A designed minibinder against a bacterial flavoprotein domain-containing protein

Target, flavoprotein domain-containing protein: MTGATMAKRVVVGVCGSIAAYKAAEVVSALRQRGWQVRVVMTEAATRFITPLTLETLSGNRVAVDMFDRSNWEIAHIALSEFADVLVIVGATADVIGKIASGICDDLLTCTVAACDRPVFLAPAMNERMWKNSIVQENVGKLTRLGYRFIGPDTGYLACGKEGVGRLADPSTIVERLEKVACRGRGRTGRRR
Starting binder: GSRRERREREFEELREWFRINAALLLKALKESPDFYTPEQAEEIFEEFLKEYEERVKEVEAQQ

In silico complex, binder last:
């Protein structure tokens, strides 16, 4: 018996935006494909989608920031070690900025900071925010450092106008995560 | 808007939150039949309804 495993393990981060409800579709699709899924939510995300729904879909307790600092520290190490890949569904401008600046002031950003596996960000935000030059500089910095962005897409936004800033389709997100197992190391990869 | 219009918007937003999250949870329970007995599914949905009731109280309290 070799020690090799083909089981894929993903940490799904969920941020506070209207796009958070799409995280349910991502989690469901990953579970149906045999992934082991653990979810971490920002406190703001819980305003949009309940942890209960994501627990039901993932089959695991959902990690939400803030209730116990000793458990919090253990949780981000355990989540980072669990992940073969990490994806943030609905990455907001503030989460992108925190990651680009090395700020890890909540469970999600601490997990990202501790993760040495591929990290994908699927942004969702207002078009003006997406086009903001500081936001774009943060995206460029993270791309250069090996972080991978999925979308955002063009489509109708919450304001009713068409523009760039819409979360990529959940199927596109899942397809990008599936491709990680098919790629060699070293192109735009992270350490190791 | 007026106070009446603001209160109506807040409750409309809460009803939309309920529709979305109820649908998501029901779909999740239907897609996970091997993980939950019917009794557990009822308990999970009752927990969701309690969350909704608490949000209603928060809207009423903050007016």
């Amino acid at each position: 018996m070799t020690g090799a495993t083909m089981a894929k393990r993903v940490v799904v981060g969920v941020c506070g935006s209207i796009a958070a409800y799409k995280a349910a579709e991502v989690v469901s699709a990953l579970r149906q494909r045999g992934w082991q899924v653990r979810v971490v939510m920002t406190e703001a995300a819980t305003r949009f989608i309940t942890p209960l729904t994501l627990e039901t879909l993932s089959g695991n307790r959902v990690a939400v920031d803030m209730f116990d600092r000793s458990n919090w520290e253990i949780a981000h190490i355990a989540l980072s070690e669990f992940a073969d890949v990490l994806v943030i569904v609905g990455a907001t401008a503030d989460v992108i900025g925190k990651i680009a600046s090395g700020i890890c002031d909540d469970l999600l950003t601490c997990t990202v900071a501790a993760c040495d596996r591929p990290v994908f960000l699927a942004p969702a935000m207002n078009e003006r925010m997406w086009k903001n030059s500081i936001v774009q500089e943060n995206v460029g910095k993270l791309t250069r450092l090996g972080y991978r962005f999925i979308g955002p897409d063009t489509g109708y936004l919450a304001c009713g106008k068409e523009g760039v800033g819409r979360l990529a389709d959940p199927s596109t997100i899942v397809e990008r995560l599936e491709k990680v197992a098919c790629r060699g190391r070293g192109r735009t990869g992270r350490r190791r | 808007g007026s106070r009446r219009e603001r209160r109506e918007r807040e409750f409309e937003e809460l009803r939309e939150w309920f529709r979305i999250n109820a649908a998501l949870l029901l779909k999740a329970l239907k897609e996970s039949p091997d993980f939950y007995t019917p009794e557990q599914a009822e308990e999970i949905f009752e927990e969701f309804l309690k969350e909704y009731e608490e949000r209603v109280k928060e809207v009423e309290a903050q007016q």

Every structure and every binding effect described here is computed, not measured in the laboratory.

1. What happens if, on the binder, Leu25 in the first helix goes to Ile and Glu58 in the second helix goes to Ala? The pair is computed to be neutral, so the parent sequence stays as it was. Leu25 lies against target Thr56; Ile25 leans on target Leu52 and Thr53 instead. Position 58 has no steady target contact before or after. Leu and Ile are similarly greasy and equal in size, which may be why the swap costs so little.

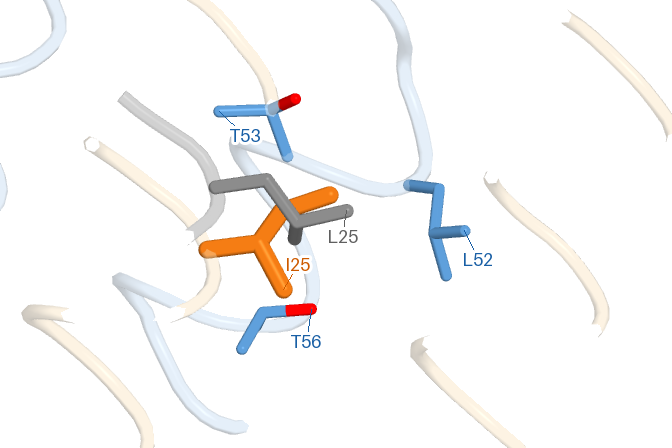
Leu25 to Ile beside target Leu52, Thr53 and Thr56, with the old side chain gray, the new one orange and the target's residues blue. These views use one predicted model apiece and draw its polar contacts as dashes; the text counts only contacts that most of the models share.

2. Can the binder trade an aromatic side chain in one helix for one in the other, with Trp17 to Gln in the first and Glu47 to Trp in the second? The double mutant underperforms in silico by a wide margin, and neither change is kept. In the parent sequence, Trp17 rests on target Thr50 and Glu47 on target Leu52. The model finds no reliable placement for either replacement. Gln is polar and lacks the broad aromatic surface of Trp, a likely part of the loss, though the two mutations are not separated.

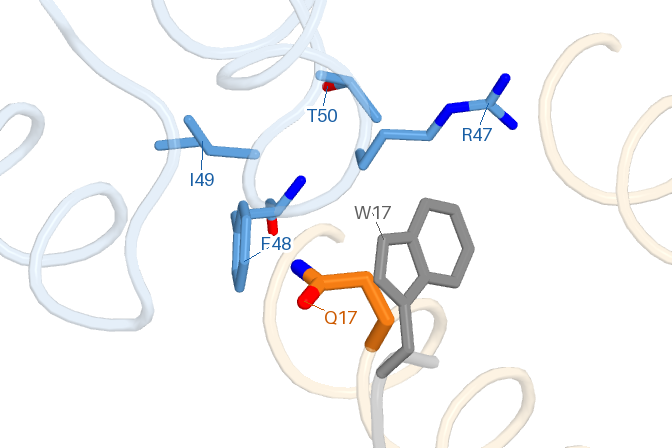
Trp17 to Gln, laid onto the earlier design's pose, near target Arg47, Phe48, Ile49 and Thr50.

3. Would greasier side chains help the second helix, with Glu47 to Met and Arg55 to Trp? This round comes out behind in the prediction, and the parent sequence is retained. Glu47 touches target Leu52, while the side chain of Arg55 hydrogen-bonds to the backbone of target Thr46. Neither new residue is placed with confidence. Trp cannot offer the charged, hydrogen-bonding group of Arg, so losing that bond may contribute.

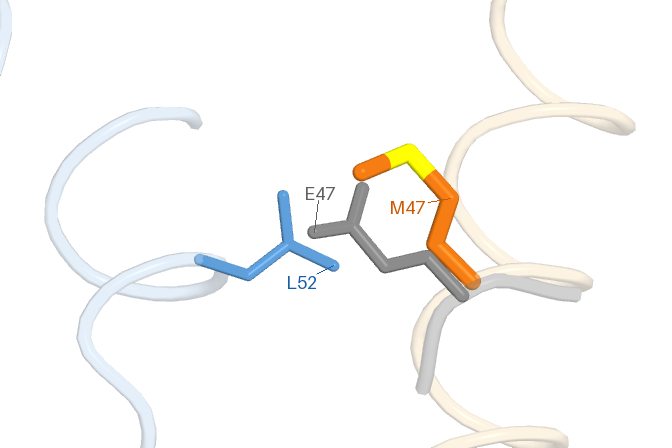
Glu47 to Met beside target Leu52.

4. How much room is there at Ala28, in the first helix, if it becomes Gln while Glu58 in the second helix becomes Ile? The modelled interface deteriorates sharply, and both mutations are dropped. Ala28 sits against target Thr56 and Leu57, whereas Glu58 has no steady partner on the target. Neither new side chain gets a dependable position. Gln is longer and more polar than Ala, so it may suit this close contact poorly.

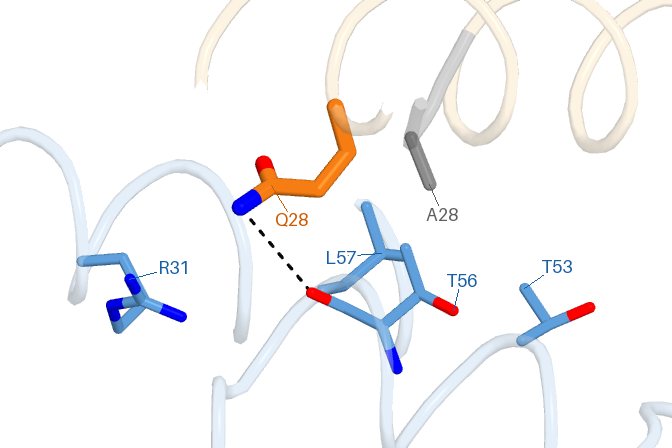
Ala28 to Gln near target Arg31, Thr53, Thr56 and Leu57.

5. What does the loop between the helices make of Phe35 to Trp together with Tyr36 to Arg? The pair is predicted to stabilize the complex by a large margin, and both mutations enter the parent sequence. Phe35 had leaned on target Arg31; Trp35 has no steady target contact. Arg36 keeps the side-chain hydrogen bond that Tyr36 made to the backbone of target Thr56. Nearby in the binder, Ser32 gains a bond to that same backbone, Pro33 now touches target Arg31, and Asp34 forms a salt bridge with it. That pairing of opposite charges may account for part of the gain, but the two mutations cannot be credited separately.

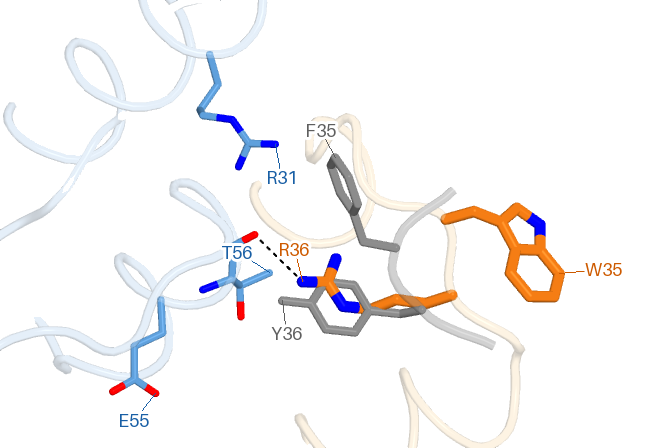
Phe35 to Trp and Tyr36 to Arg near target Arg31, Glu55 and Thr56.

6. If Leu24 in the first helix becomes Ile and Glu51 in the second becomes Asp, do such conservative changes pass unnoticed? They do not: the mutant is computed to be strongly unfavorable, and the parent sequence stands. Leu24 touches target Ile49, but Ile24 turns to target Thr53. Residue 51 makes only slight contact with target Thr50 either way. Elsewhere, binder Glu31 loses its hydrogen bond to target Ser28, and Ser32 loses its bond to the backbone of target Thr56. Ile is branched closer to the backbone than Leu, which may make it a poorer fit here.

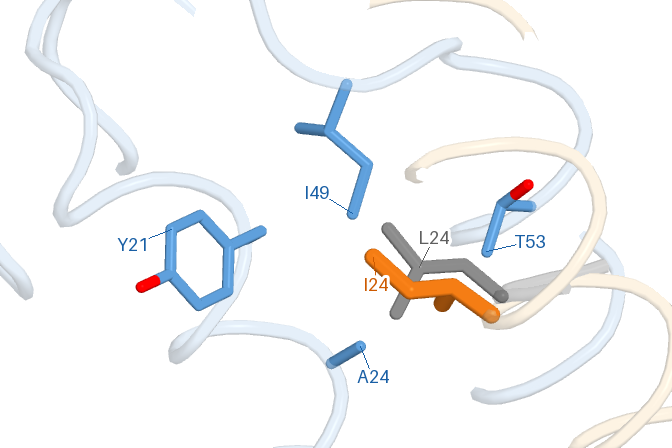
Leu24 to Ile near target Tyr21, Ala24, Ile49 and Thr53.

7. What if Leu29, in the first helix, becomes Pro, and Glu47, in the second, becomes Asp? The complex is predicted to be heavily destabilized, and neither mutation goes forward. Leu29 rests against target Thr56 and Glu47 against target Leu52; both replacements are left without a trustworthy position. Pro is a poor helix former and gives up the larger greasy side chain of Leu, so it is a plausible contributor, though Asp47 may share the blame.

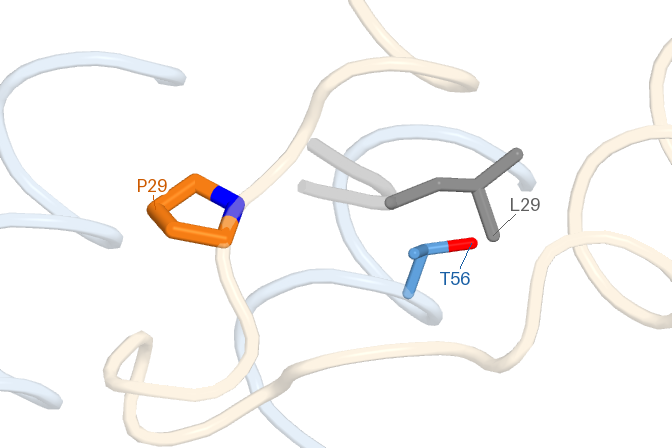
Leu29 to Pro, laid onto the earlier design's pose, beside target Thr56.

8. Where the first helix runs into the loop, can Glu31 become His and Ser32 become Gln? This version underperforms in silico, and the parent sequence is unchanged. Glu31 hydrogen-bonds to target Ser28, whereas His31 finds no steady partner. Gln32 does form a side-chain bond, but to the backbone of target Leu57 rather than Thr56. Binder Glu51 gains a bond to target Thr50, yet Pro33 and Asp34 both let go of target Arg31, and Leu24 leaves target Ile49. The lost salt bridge may outweigh the new bonds.

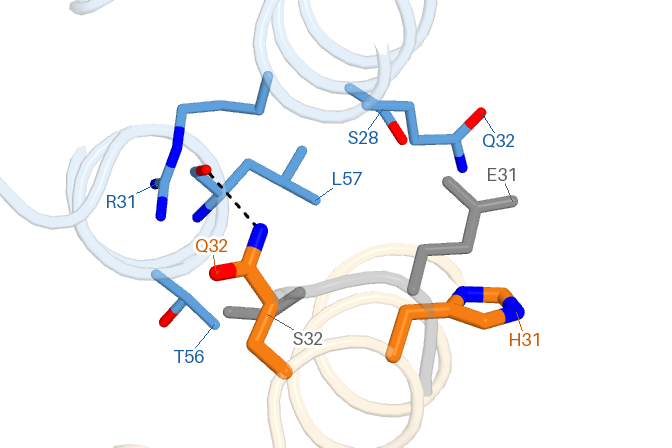
Glu31 to His and Ser32 to Gln near target Ser28, Arg31, Gln32, Thr56 and Leu57.

9. Does extra size help at Asn21 in the first helix and Phe48 in the second, as Gln and Trp? Far from it: the mutant falls well behind in the prediction, and both original residues remain. Gln21 reproduces the contacts of Asn21, including side-chain bonds to the backbone of target Phe48 and Thr50. Phe48 of the binder, however, rests on target Thr50, while Trp48 only grazes target Leu52. Contacts made by binder Ile20, Arg36 and Arg55 also vanish. The bulk of Trp may be hard to accommodate, though the round does not isolate it.

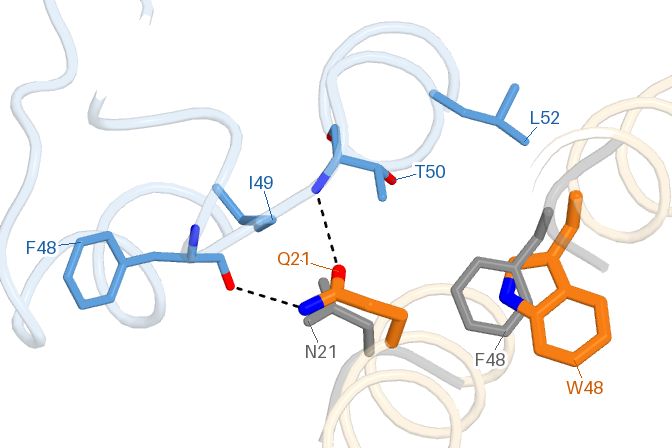
Asn21 to Gln and Phe48 to Trp near target Phe48, Ile49, Thr50 and Leu52.

10. Suppose greasy bulk is moved along the first helix, with Leu24 to Val and Ala28 to Leu. Is the total what matters? The prediction says no: the modelled interface is far poorer, and the parent sequence holds. Leu24 reaches target Ile49, and Ala28 nestles against target Thr56 and Leu57. Neither replacement is positioned with any certainty. Val is smaller than Leu, and Leu is larger than Ala, so both sites may suffer from a mismatch in size.

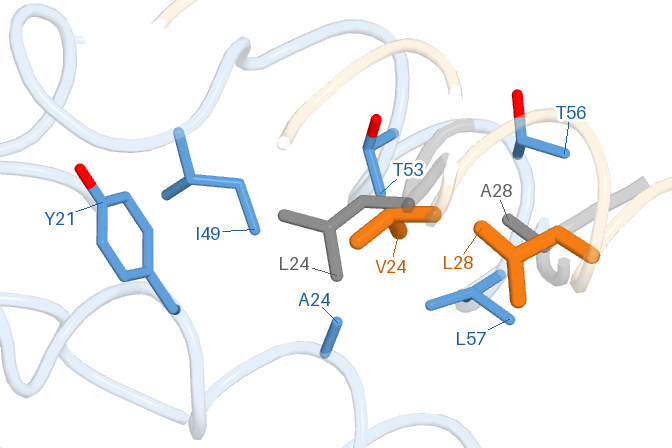
Leu24 to Val and Ala28 to Leu, laid onto the earlier design's pose, near target Tyr21, Ala24, Ile49, Thr53, Thr56 and Leu57.

11. Can a residue with no steady target contact be put to work, taking Lys27 in the first helix to Phe, with Glu51 to Gln in the second? The result is level with the parent sequence, which is therefore kept. Phe27 now touches target Ala24, Glu25, Ser28 and Leu57, while residue 51 still has only slight contact with target Thr50. In exchange, binder Glu31 loses its bond to target Ser28, and Arg55 loses its bond to the backbone of target Thr46. New aromatic contact may simply be offset by lost polar contact.

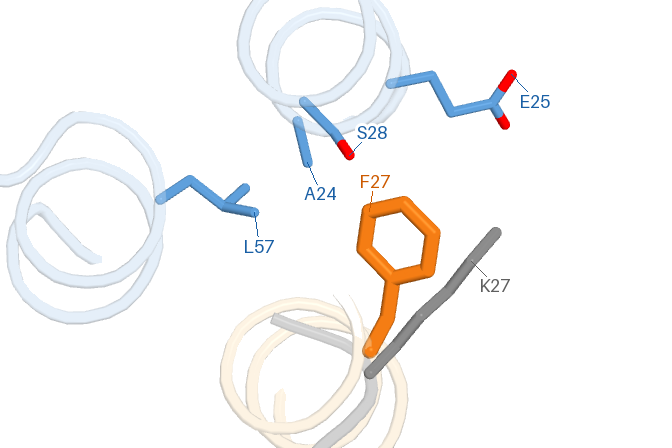
Lys27 to Phe near target Ala24, Glu25, Ser28 and Leu57.

12. What becomes of the complex when Leu24 in the first helix turns to Asn and Arg55 in the second turns to Trp? It is predicted to be badly destabilized, and neither mutation is adopted. Leu24 contacts target Ile49; Arg55 uses its side chain to bond the backbone of target Thr46. The model is unsure where either new side chain goes. A polar Asn is a weak match for greasy Ile49, a probable factor alongside the loss of Arg55.

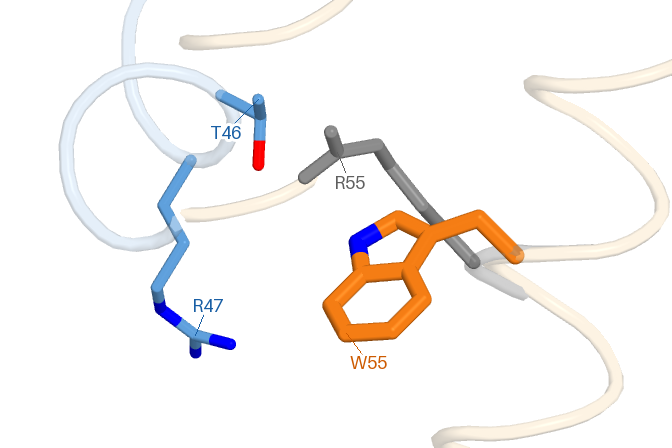
Arg55 to Trp, laid onto the earlier design's pose, near target Thr46 and Arg47.

13. Will the first helix accept a charge at Ile20, as Glu, while Ser32 in the loop grows into Tyr? This combination is computed to be very unfavorable, so the parent sequence carries on. Ile20 lies against target Tyr21, and Ser32 both touches target Thr56 and hydrogen-bonds to its backbone. No firm placement emerges for Glu20 or Tyr32. Replacing a greasy side chain with a charged one probably weakens the contact with Tyr21, but the bulk of Tyr32 could matter too.

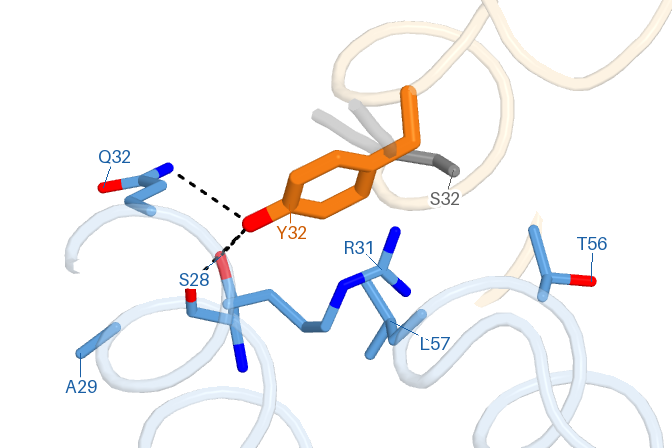
Ser32 to Tyr near target Ser28, Ala29, Arg31, Gln32, Thr56 and Leu57.

14. Could Asn21 and Ala28, both in the first helix, give way to the larger Tyr and Ile? The mutant is heavily outperformed in silico by the parent sequence, which stays. Asn21 hydrogen-bonds through its side chain to the backbone of target Phe48 and Thr50, and Ala28 sits on target Thr56 and Leu57. Both new residues lack a confident position. Added bulk at two close contacts is a reasonable suspect, with the shares of each unknown.

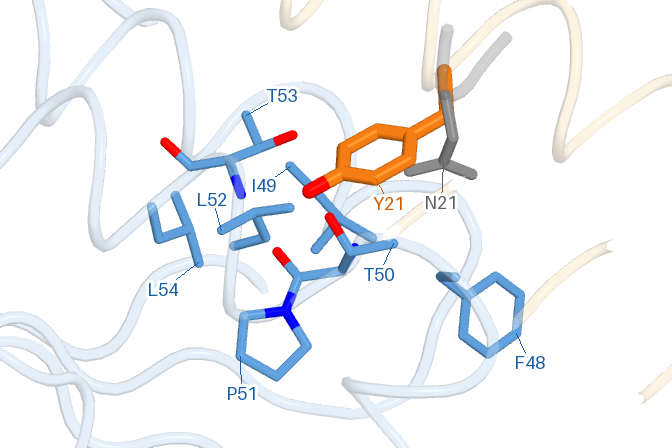
Asn21 to Tyr, laid onto the earlier design's pose, near target Phe48, Ile49, Thr50, Pro51, Leu52, Thr53 and Leu54.

15. What follows in the second helix from Ile44 to Val and Glu47 to Arg? The modelled interface improves, and both mutations join the parent sequence. Val44 stays against target Leu52, as Ile44 did. Arg47 also keeps the contact with Leu52 and adds a salt bridge to target Glu55, although it lies close to the like charge of target Arg61. Binder Glu51 gains a hydrogen bond to target Thr50, and Asn21 now touches target Ile49. Turning a negative charge positive beside Glu55 is a likely source of the benefit, but Val44 is not ruled out.

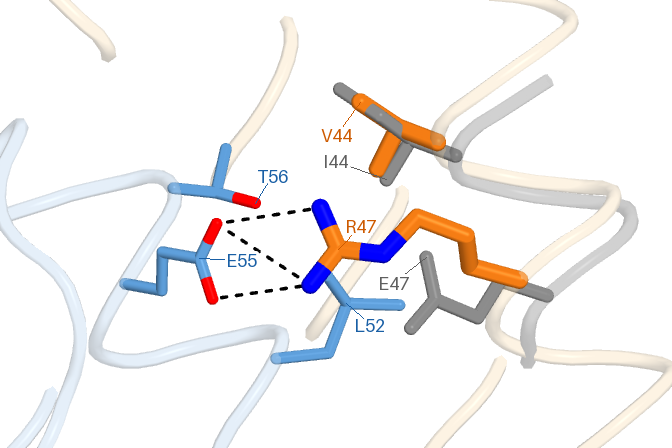
Ile44 to Val and Glu47 to Arg near target Leu52, Glu55 and Thr56.

16. Is one aromatic as good as another at position 17 of the first helix, if Trp17 becomes Phe while Val44 in the second helix returns to Ile? The pair comes out behind in the prediction, leaving the parent sequence in place. Phe17 touches target Arg47 and Phe48 as well as Thr50, and Ile44 stays on target Leu52. Yet binder Ile20 loses target Tyr21, and both Phe48 and Glu51 lose target Thr50. Phe is smaller than Trp, which may disturb its surroundings.

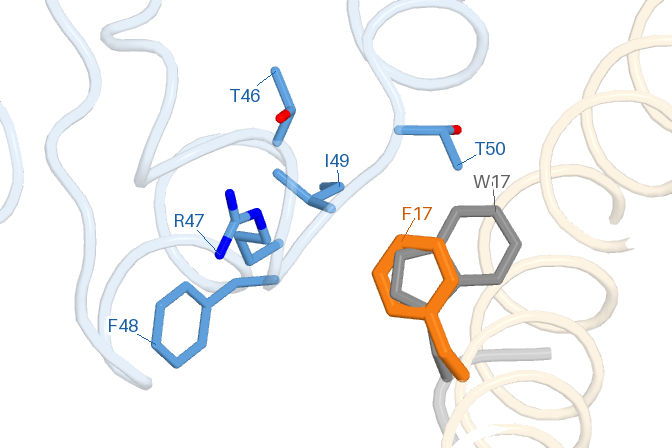
Trp17 to Phe near target Thr46, Arg47, Phe48, Ile49 and Thr50.

17. And if Trp17 becomes Phe beside a different partner, Lys57 to Arg in the second helix? This too is computed to be unfavorable, and neither mutation is carried forward. Phe17 reaches target Arg47, Phe48, Ile49 and Thr50, while residue 57 has no steady target contact in either form. Binder Phe48 and Glu51 again lose target Thr50, and Arg55 loses its bond to the backbone of target Thr46. Since Lys and Arg carry the same charge, the smaller ring at 17 is the likelier cause.

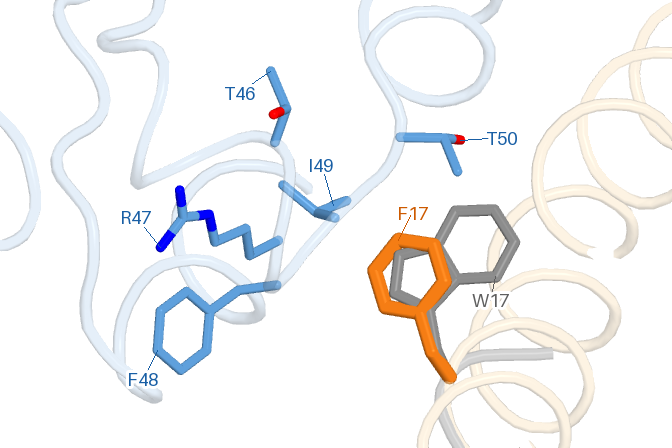
Trp17 to Phe, from the round with Lys57 to Arg, near target Thr46, Arg47, Phe48, Ile49 and Thr50.

The best design overall is the parent sequence left by the round that brought in Val44 and Arg47, with Trp35 and Arg36 from earlier. It is predicted to be far better than the starting binder.

Final binder: GSRRERREREFEELREWFRINAALLLKALKESPDWRTPEQAEEVFERFLKEYEERVKEVEAQQ

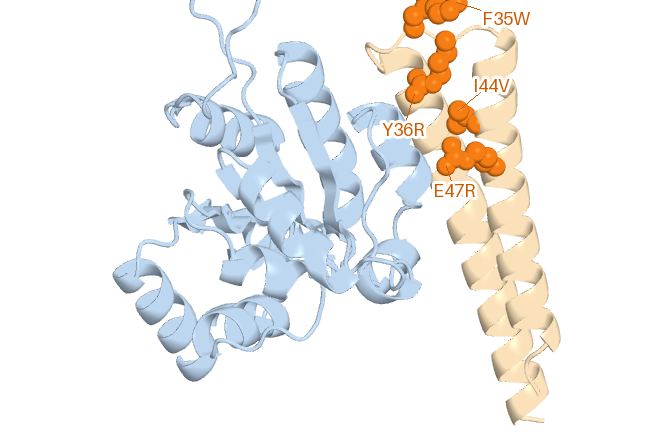
The whole final complex, with the target pale blue, the binder pale orange and the side chains that differ from the start shown as orange spheres.

So what does this target want from a binder? The predictions favor a first helix with Trp at 17, greasy Ile at 20, Asn at 21, Leu at 24 and 29, and small Ala at 28. Every replacement tried at these positions sits in a losing pair, so the pattern is consistent even where the blame is shared. Position 25 appears to tolerate either Leu or Ile.

In the loop, Ser32, Asp34 and Arg36 supply polar contacts, with Asp34 answering the positive charge of target Arg31. In the second helix, the predictions favor a greasy residue at 44, Arg at 47 near target Glu55, Phe at 48 and Arg at 55. Whether Val truly beats Ile at 44 remains open.

What is best avoided is bulk at 28, polar or shortened side chains at 24, charge at 20, Pro at 29 and Trp in place of Arg55. New contacts are no guarantee either: Phe at 17 or 27 gains neighbors on the target without any predicted benefit, while established contacts elsewhere are lost.